# Designing a nanobody against GrlR

The target is GrlR, a negative regulator of type III secretion from Propionispira (the sequence may cover only one domain).

Target sequence: MEKSLWSVDFHSHDLSFGSGIVAFIENTVVGGDLSFYYVGTYSEKNDELSATVTITQFSPGISVFGQLKECTVIITGKRENSKISFSGYVDQHPELEVVAYMEKLTNI

Starting nanobody, numbered sequentially along the chain: DVQLQESGGGLVQAGGSLRLSCAASGSVDDLAVMGWWRQAPGKEREFVARIDSEGDIELADSVKGRFTISIDSAENTLALQMNRLKPEDTAVYYCFAFKFKRYWGQGTQVTVSS

This is the structural model for those sequences.
């Protein structure tokens, strides 16, 4: 996947919970929003992405993951041109679904 | 869709071994994760082991050194080798798979007697 910067919009139970910025850099995905930063790895095959991302709170805020200060999410996504739809779950809490929509902002 | 069927559970003495198998059928060629979770009576389901499509393995701390996870791609079968079993390993063991959706098996009972 090309080195690039993307917007991300998070959803749970049909509600939007926040927006952030994500960069794909080689095999690494990094990003953040107002309250959390993200660090993880990803792979891509045939316009499908698989990622394992650790999300860590760095400032006070409402978490879509309840009271967890840090969690790992396991997600897969399908890329269509400049858009990616992700779905997955929280590693330690597979009942917690994660859905994210991403749009490409720029190449880096 | 993916269907998962566990087998290999049973009663075993403490210190013994069991091998669980999970047969996967349906749209199985591109699963991102397969793994095992377990649930003891009155407790929440807990993570045991997973393997991803790159072959990377994660094990729960409580089973490291005792359990081994593997996949037989020719048979689309996930295995969990459980050695040096303890009474606290007693649980229903669930096969788990993930790609876009989460898939669960029906579970197989493992009982470890002292």
């Amino acid at each position: 996947m090309e080195k690039s910067l993307w917007s991300v919009d998070f959803h749970s139970h049909d509600l939007s919970f926040g927006s952030g910025i994500v960069a794909f850099i080689e095999n690494t995905v990094v990003g953040g929003d107002l309250s959390f930063y993200y660090v993880g790895t990803y792979s891509e095959k045939n316009d499908e992405l698989s990622a394992t991302v650790t999300i860590t709170q760095f400032s006070p805020g409402i978490s879509v993951f309840g009271q967890l200060k840090e969690c790992t999410v396991i997600i897969t996504g399908k890329r269509e041109n400049s858009k990616i739809s992700f779905s997955g779950y929280v590693d330690q809490h597979p009942e917690l679904e994660v859905v994210a929509y991403m749009e490409k902002l720029t190449n880096i | 869709d993916v269907q998962l069927q566990e087998s290999g559970g049973g009663l075993v003495q403490a210190g013994g071994s069991l091998r669980l198998s999970c047969a996967a059928s349906g749209s199985v060629d591109d699963l991102a994760v397969m793994g095992w979770w377990r649930q003891a009576p009155g407790k929440e389901r807990e993570f045991v082991a997973r393997i991803d499509s790159e072959g990377d393995i994660e094990l729960a701390d409580s089973v490291k050194g005792r359990f081994t996870i593997s996949i037989d791609s020719a048979e689309n079968t996930l295995a969990l080798q459980m050695n040096r079993l303890k009474p606290e390993d007693t649980a229903v063991y669930y096969c788990f798979a993930f790609k876009f959706k989460r898939y669960w098996g029906q579970g197989t009972q493992v009982t470890v007697s002292s």

All structures and outcomes here are computed, so they are plausible predictions that no measurement has checked.

## The CDR1 and CDR3 loops

What does Ala32Ser+Phe98Trp, in CDR1 and CDR3, do to the starting binder?

Result: Predicted binding is much weaker. Originally, the binder's Ala32 only grazes the target, while its Phe98 lies against target Ile74, Ile75, Thr76, Gly88 and Tyr89. The variant cannot be placed reliably, so contacts do not explain the loss.

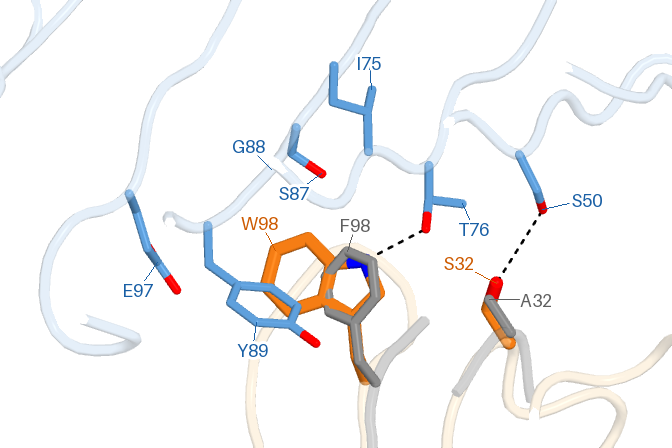
Phe98Trp+Ala32Ser near target Ser50, Thr76 and Tyr89, with old side chains gray, new ones orange and target residues blue. Only one of the repeated predictions is pictured each time, with dashes for its possible hydrogen bonds; the text follows the consensus of the predictions, so the two can differ.

How does Phe98Tyr+Phe100Leu, both in CDR3, compare with the start?

Result: It is predicted to be highly damaging. The binder's Phe100 rests on target Glu48, Thr76, Gly77 and Lys78, with backbone hydrogen bonds to Thr76 and Ser87. Leucine removes that flat ring while tyrosine adds a hydroxyl at position 98. Either might explain why no dependable pose emerges.

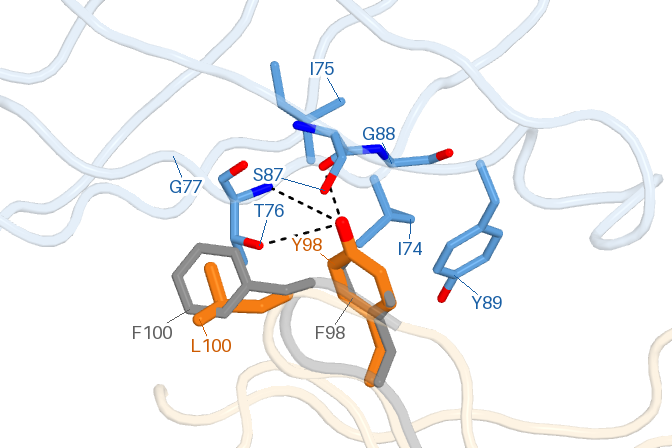
Phe98Tyr+Phe100Leu near target Ile74, Thr76, Gly77 and Tyr89.

What if the pairing is Val33Ile+Phe100Leu?

Result: This design is predicted to bind far more weakly, and its position is uncertain. In CDR1, the binder's Val33 only brushes target Ile74 and Tyr89, and isoleucine adds bulk there. Leu100 is common to this design and the last, which casts suspicion on it without isolating it.

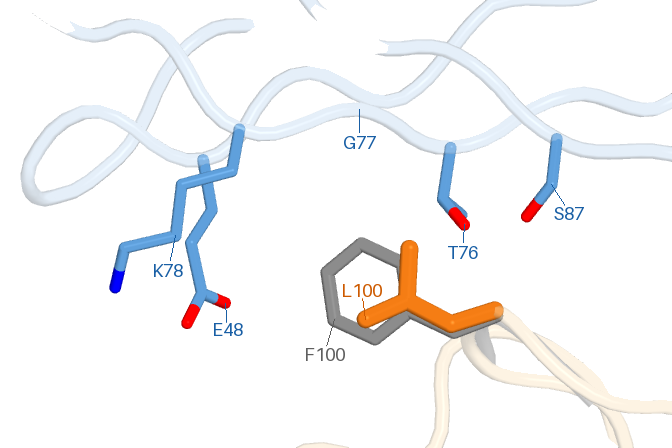
Phe100Leu near target Glu48, Thr76, Gly77 and Lys78.

## Charged and aromatic residues of CDR2 and CDR3

How does the starting binder fare with Arg50Leu+Arg102Tyr?

Result: The pair is predicted to be strongly deleterious, leaving no clear binding mode. The binder's Arg50, in CDR2, lies on target Ile74 and forms a salt bridge with Asp91. Its Arg102, in CDR3, touches target Tyr89 and hydrogen-bonds to the Pro94 backbone. Both positive charges disappear, and leucine cannot replace a salt bridge.

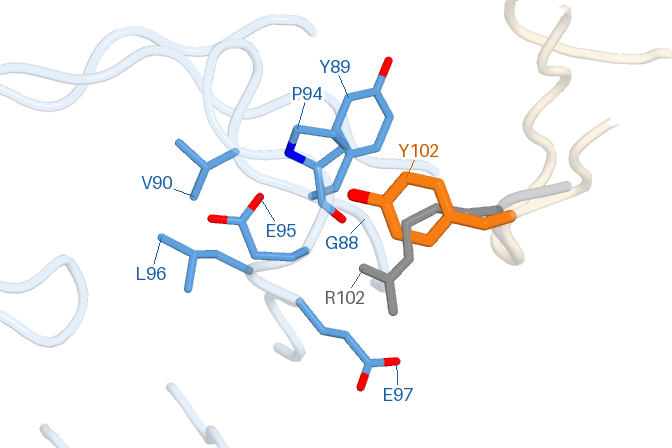
Arg102Tyr near target Tyr89, Pro94 and Glu97, overlaid on the earlier design's pose.

What follows from Phe96Ile+Phe98Asn in CDR3?

Result: Predicted binding is far weaker. Both binder phenylalanines originally press against target Tyr89. A branched isoleucine and a small, polar asparagine probably cover this patch poorly, though the model offers no trustworthy arrangement to inspect.

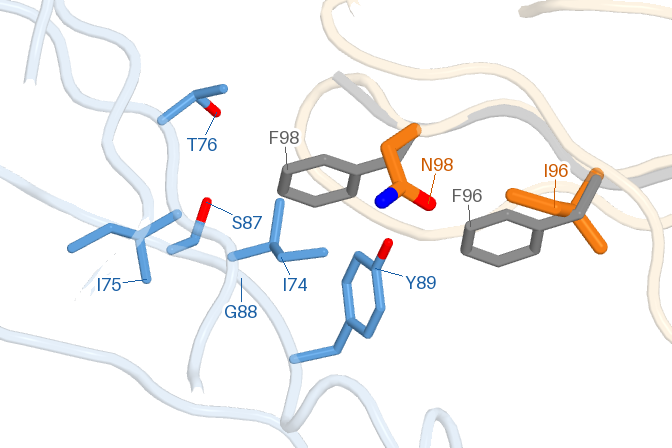
Phe98Asn+Phe96Ile near target Ile74, Gly88 and Tyr89, overlaid on the earlier design's pose.

And what about Arg50Leu+Phe96Pro?

Result: It is predicted to be severely damaging, with no convincing pose. The binder gives up the charge facing target Asp91 and a ring facing target Tyr89. Proline also lacks a backbone NH and may distort the strand leading into CDR3.

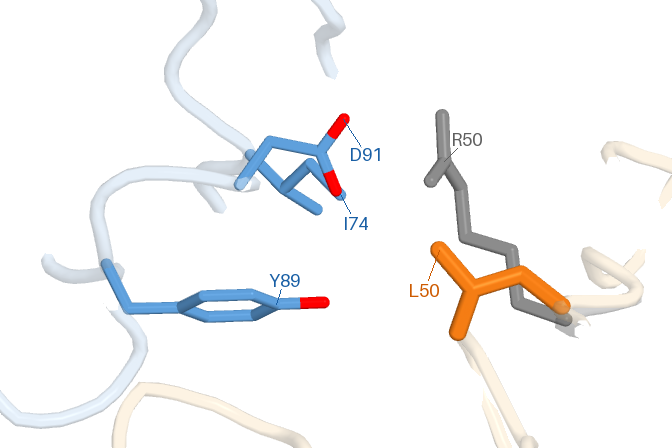
Arg50Leu near target Ile74, Tyr89 and Asp91, overlaid on the earlier design's pose.

What is the effect of Glu54Ser+Lys99Arg, in CDR2 and CDR3?

Result: This design is predicted to bind more weakly than the start. The binder's Glu54 hardly reaches target Ser43, while its Lys99 makes a salt bridge with target Glu48. Arginine keeps the charge but changes its shape and reach. With the pose unresolved, the cause remains open.

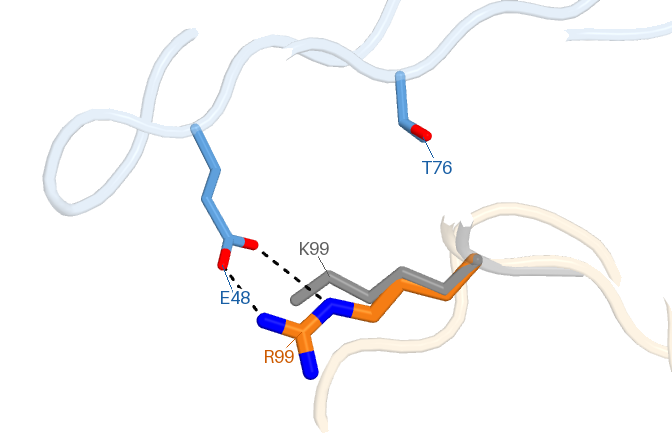
Lys99Arg near target Glu48 and Thr76.

How does CDR3 respond to Phe96Tyr+Arg102Ile?

Result: The pair is predicted to be neutral, so the start remains the best design so far. The binder's Tyr96 trades packing on target Tyr89 for a hydrogen bond to it. Its Ile102 loses the hydrogen bond to target Pro94 but sits against both Tyr89 and Pro94. Gains and losses may cancel.

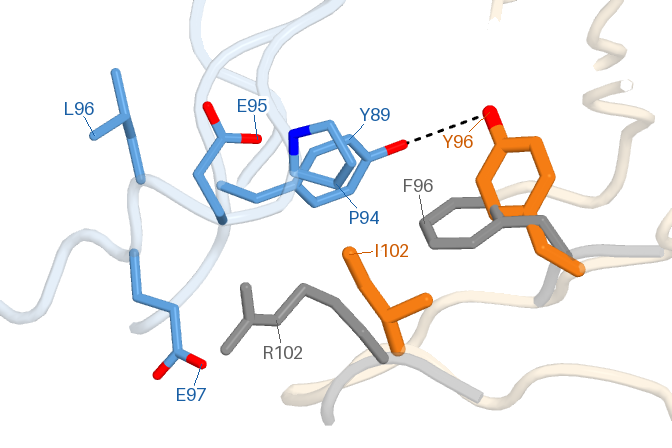
Arg102Ile+Phe96Tyr near target Tyr89, Pro94 and Glu97.

## CDR1 and its neighbors

What happens with Val33Ala+Phe98Trp?

Result: It is predicted to be advantageous and becomes the best design so far. The binder's Ala33 settles onto target Ile74, which valine only skimmed. Trp98 spreads over target Ser87, Gly88, Tyr89 and Glu97, and hydrogen-bonds to Thr76 and the Ser87 backbone. Elsewhere, binder Asp52 gains a hydrogen bond to target Thr52, and binder Phe96 and Arg102 pack against target Pro94, with Arg102 leaving Tyr89.

Trp98 fared badly in the first design, where Val33 was still present. Perhaps the smaller alanine lets the larger ring fit.

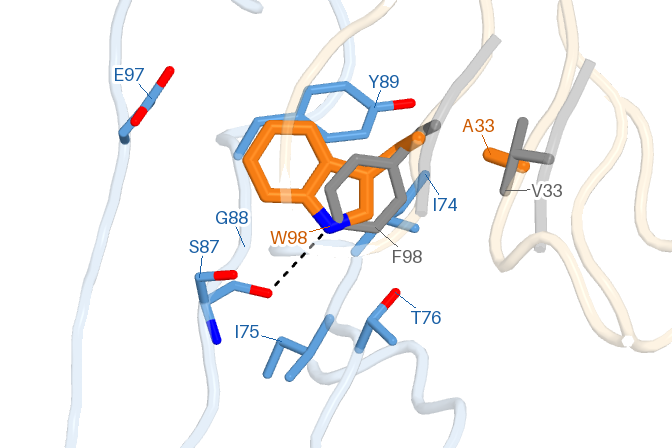
Phe98Trp+Val33Ala near target Ile74, Thr76, Ser87 and Tyr89.

With those mutations kept, what does Asp30Glu+Asp52Leu do in CDR1 and CDR2?

Result: It is predicted to be tolerated, with no real gain, and is not kept. The binder's longer Glu30 forms a salt bridge with target Lys45 and avoids the like charge of Glu48, but loses a backbone hydrogen bond to Ser50. Leu52 swaps a hydrogen bond for packing on target Thr52 and Ile74. Possibly offsetting this, binder Ala33 and Arg50 leave target Ile74, and Trp98 loses its bond to target Ser87.

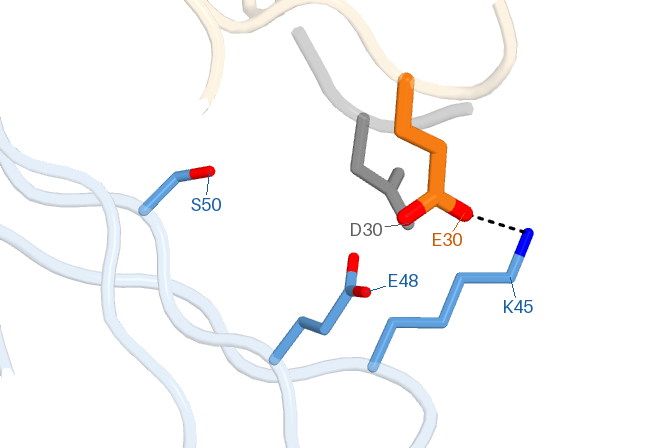
Asp30Glu near target Lys45, Glu48 and Ser50.

How does Ala33Tyr+Trp98Gln compare with the best design so far?

Result: Predicted binding is much weaker, and the binder finds no well-defined position. Tyrosine may crowd target Ile74, where alanine fitted. Glutamine can form hydrogen bonds but lacks tryptophan's broad face for covering target Gly88 and Tyr89.

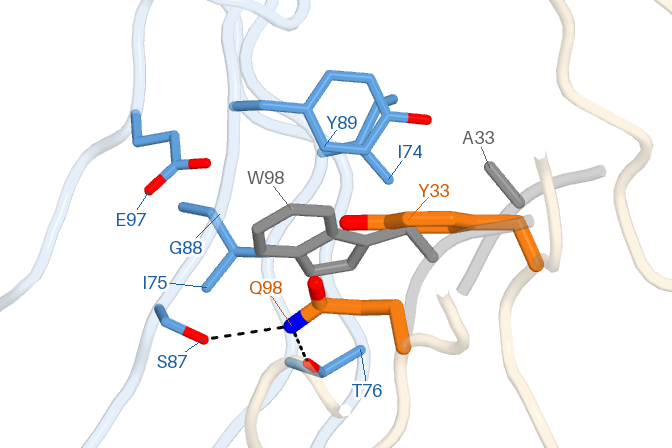
Trp98Gln+Ala33Tyr near target Ile74, Gly88 and Tyr89.

What comes of Ala32Pro+Phe96Leu?

Result: The combination is predicted to be highly deleterious. The binder's Ala32 lies loosely by target Ser50 and Ile74 to Thr76, and its Phe96 contacts target Tyr89 and Pro94. Proline could constrain CDR1, and leucine removes a ring, but no reliable structure separates these possibilities.

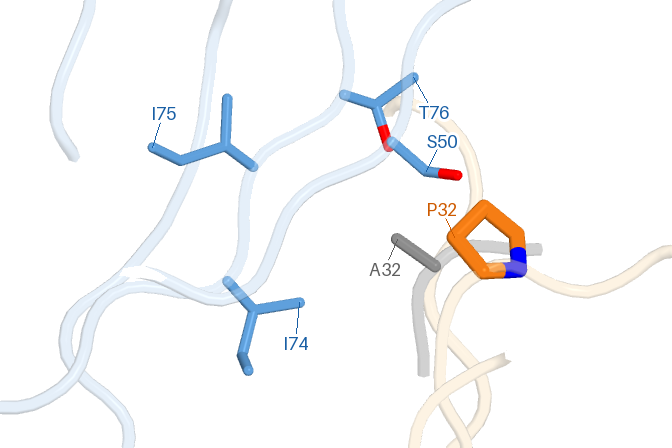
Ala32Pro near target Ser50, Ile74, Ile75 and Thr76.

What does Ala32Ser+Asp52Thr do to the best design so far?

Result: This design is predicted to bind more tightly and is carried forward. The binder's Ser32 turns a glancing contact into hydrogen bonds with target Ser50 and Thr76, a plausible benefit of a small hydroxyl among polar neighbors. Binder Thr52 drops aspartate's charge and hydrogen bond, only lightly touching target Thr52 and Ile74. Binder Phe100 also slips off target Glu48. Ser32 was part of the first design too, so its value seems to depend on its surroundings.

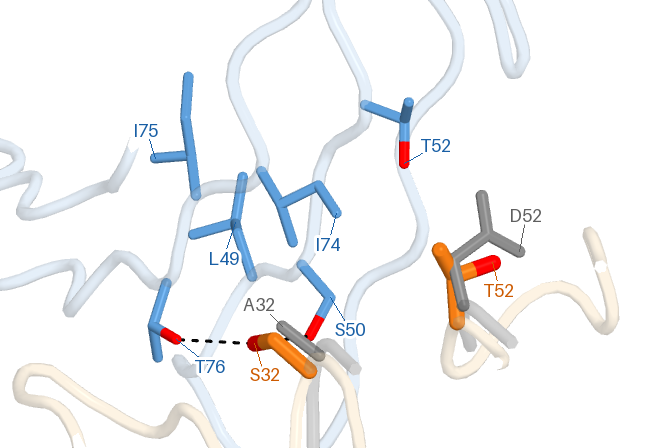
Ala32Ser+Asp52Thr near target Ser50, Thr52, Ile74 and Thr76.

## Contacts across the three loops

What is the effect of adding Asp29Ala+Arg102Leu, in CDR1 and CDR3?

Result: Predicted binding is weaker. The binder's Asp29 had only a faint contact with target Glu48, and alanine has no lasting one. Arg102 by now forms a salt bridge with target Glu97 as well as its bond to the Pro94 backbone. Leucine lies on target Tyr89 and Pro94 but supplies neither polar link. Binder Trp98 reaches target Ile74 as Ala33 and Arg50 leave it, and binder Phe96 leaves target Tyr89. Ile102 was tolerated earlier, possibly because there was then no salt bridge to lose.

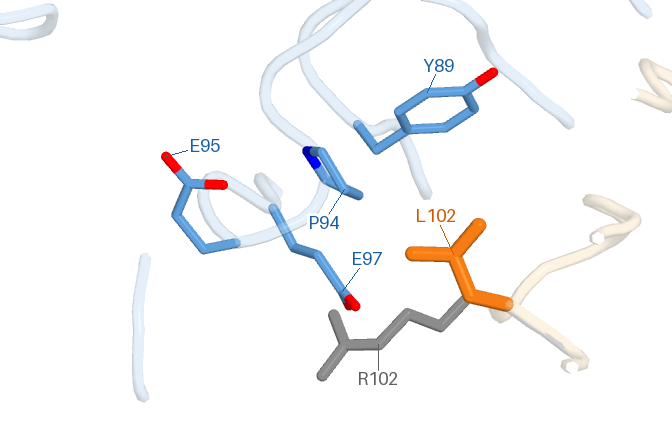
Arg102Leu near target Tyr89, Pro94 and Glu97.

How does the binder take to Ser32Tyr+Phe100Tyr?

Result: The pair is predicted to be damaging. The binder's Tyr32 replaces serine's hydrogen bonds with packing on target Ser50, Ala51, Ile74 and Thr76, plus bonds to Thr52. Tyr100 hydrogen-bonds to target Glu48 and the Gly77 backbone but leaves Lys78. Binder Ala33 and Arg50 both lose target Ile74, so the added bulk may shift the fit. New contacts do not guarantee a better prediction.

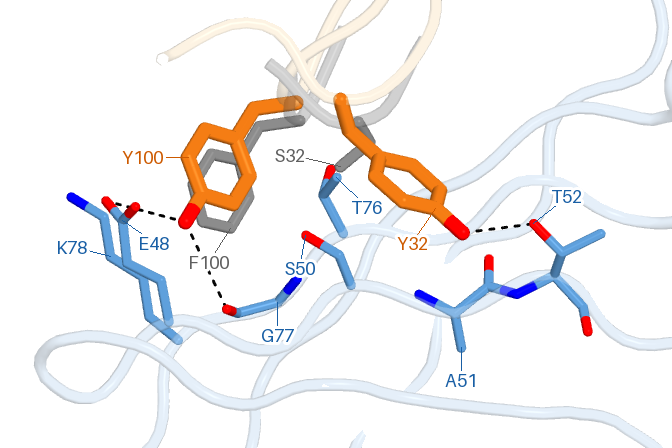
Phe100Tyr+Ser32Tyr near target Glu48, Ser50, Thr52 and Thr76.

What about Asp30Trp+Arg50Leu?

Result: It is predicted to bind much more weakly, with no credible placement. In the best design so far, the binder's Asp30 and Arg50 form salt bridges with target Lys45 and Asp91, respectively. Neither replacement can do so. Every design carrying Leu50 has fared very poorly, though always alongside another mutation.

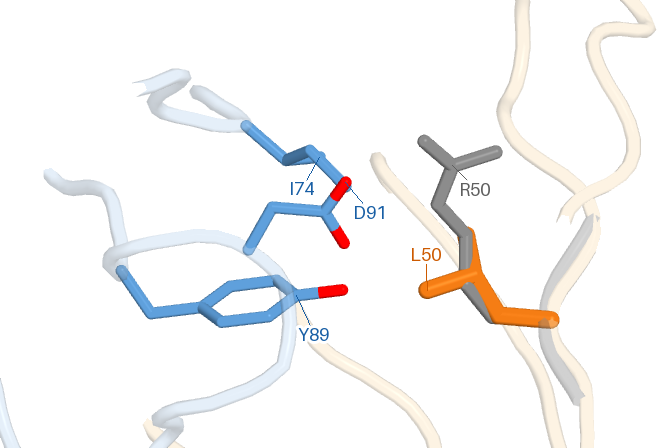
Arg50Leu near target Ile74, Tyr89 and Asp91, overlaid on the earlier design's pose.

What happens with Leu31Phe+Glu54Gly, in CDR1 and CDR2?

Result: It is predicted to be beneficial and becomes the best design so far. Binder position 31 has no persistent target contact before or after, and Gly54 gives up glutamate's hydrogen bond to target Ser43, so direct contacts do not explain the gain. The loops may settle differently: binder Ala33 gains target Tyr89, Phe100 regains target Glu48, and Asp30 moves clear of that residue's like charge, although Trp98 loses its bond to target Thr76.

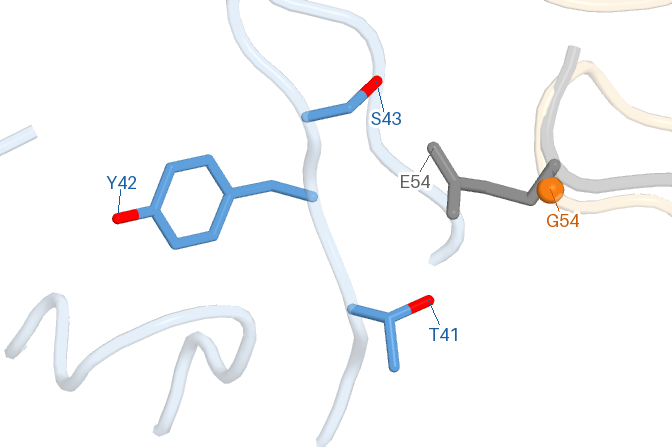
Glu54Gly near target Thr41, Tyr42 and Ser43.

How does Phe96Tyr+Phe100Met fare on this background?

Result: Predicted binding is far weaker. The binder's Tyr96 hydrogen-bonds to target Tyr89 in place of packing on Tyr89 and Pro94. Met100 keeps the backbone hydrogen bonds but no longer covers target Glu48 and Lys78. Binder Ala33 also leaves target Tyr89, and binder Thr52 leaves target Ile74. Since Tyr96 was tolerated earlier, methionine is the likelier cause, although the background and partner mutation differ.

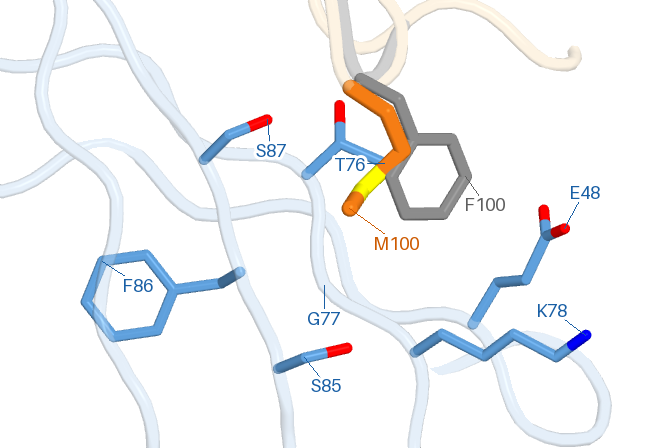
Phe100Met near target Glu48, Thr76, Gly77 and Lys78.

## The whole interface

The best design overall carries Leu31Phe+Ala32Ser+Val33Ala+Asp52Thr+Glu54Gly+Phe98Trp. It is predicted to bind much more tightly than the start, with a confidently modelled interface.

Final sequence: DVQLQESGGGLVQAGGSLRLSCAASGSVDDFSAMGWWRQAPGKEREFVARITSGGDIELADSVKGRFTISIDSAENTLALQMNRLKPEDTAVYYCFAWKFKRYWGQGTQVTVSS

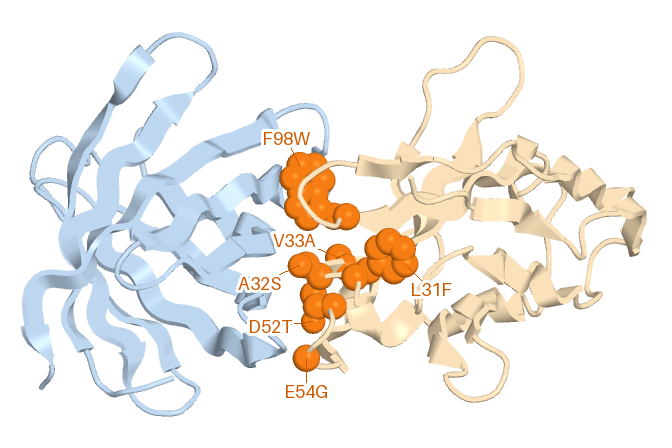
The final complex, with the target pale blue, the binder pale orange and side chains that differ from the start as orange spheres.

The predictions favor an aromatic CDR3 laid across the target's strands: Phe96 on target Tyr89 and Pro94, Trp98 over target Ser87 to Tyr89, and Phe100 along target Thr76 to Lys78. The binder's framework residues Trp37, Phe47 and Trp104 extend this cover to the target loop holding Gln92 and Pro94.

Beside the rings, they favor small binder side chains: Ser32 to hydrogen-bond with target Ser50 and Thr76, and Ala33 and Thr52 against target Ile74. Four salt bridges surround this center, joining binder Asp30, Arg50, Lys99 and Arg102 to target Lys45, Asp91, Glu48 and Glu97, respectively. Binder Phe31 and Gly54 are favored together for reasons the contacts leave unclear.

The predictions argue against losing the rings at binder positions 96, 98 and 100, removing Arg50, or putting bulky residues at 32 and 33. Because every mutation was tried in a pair, these preferences are inferences, best applied to combinations of residues.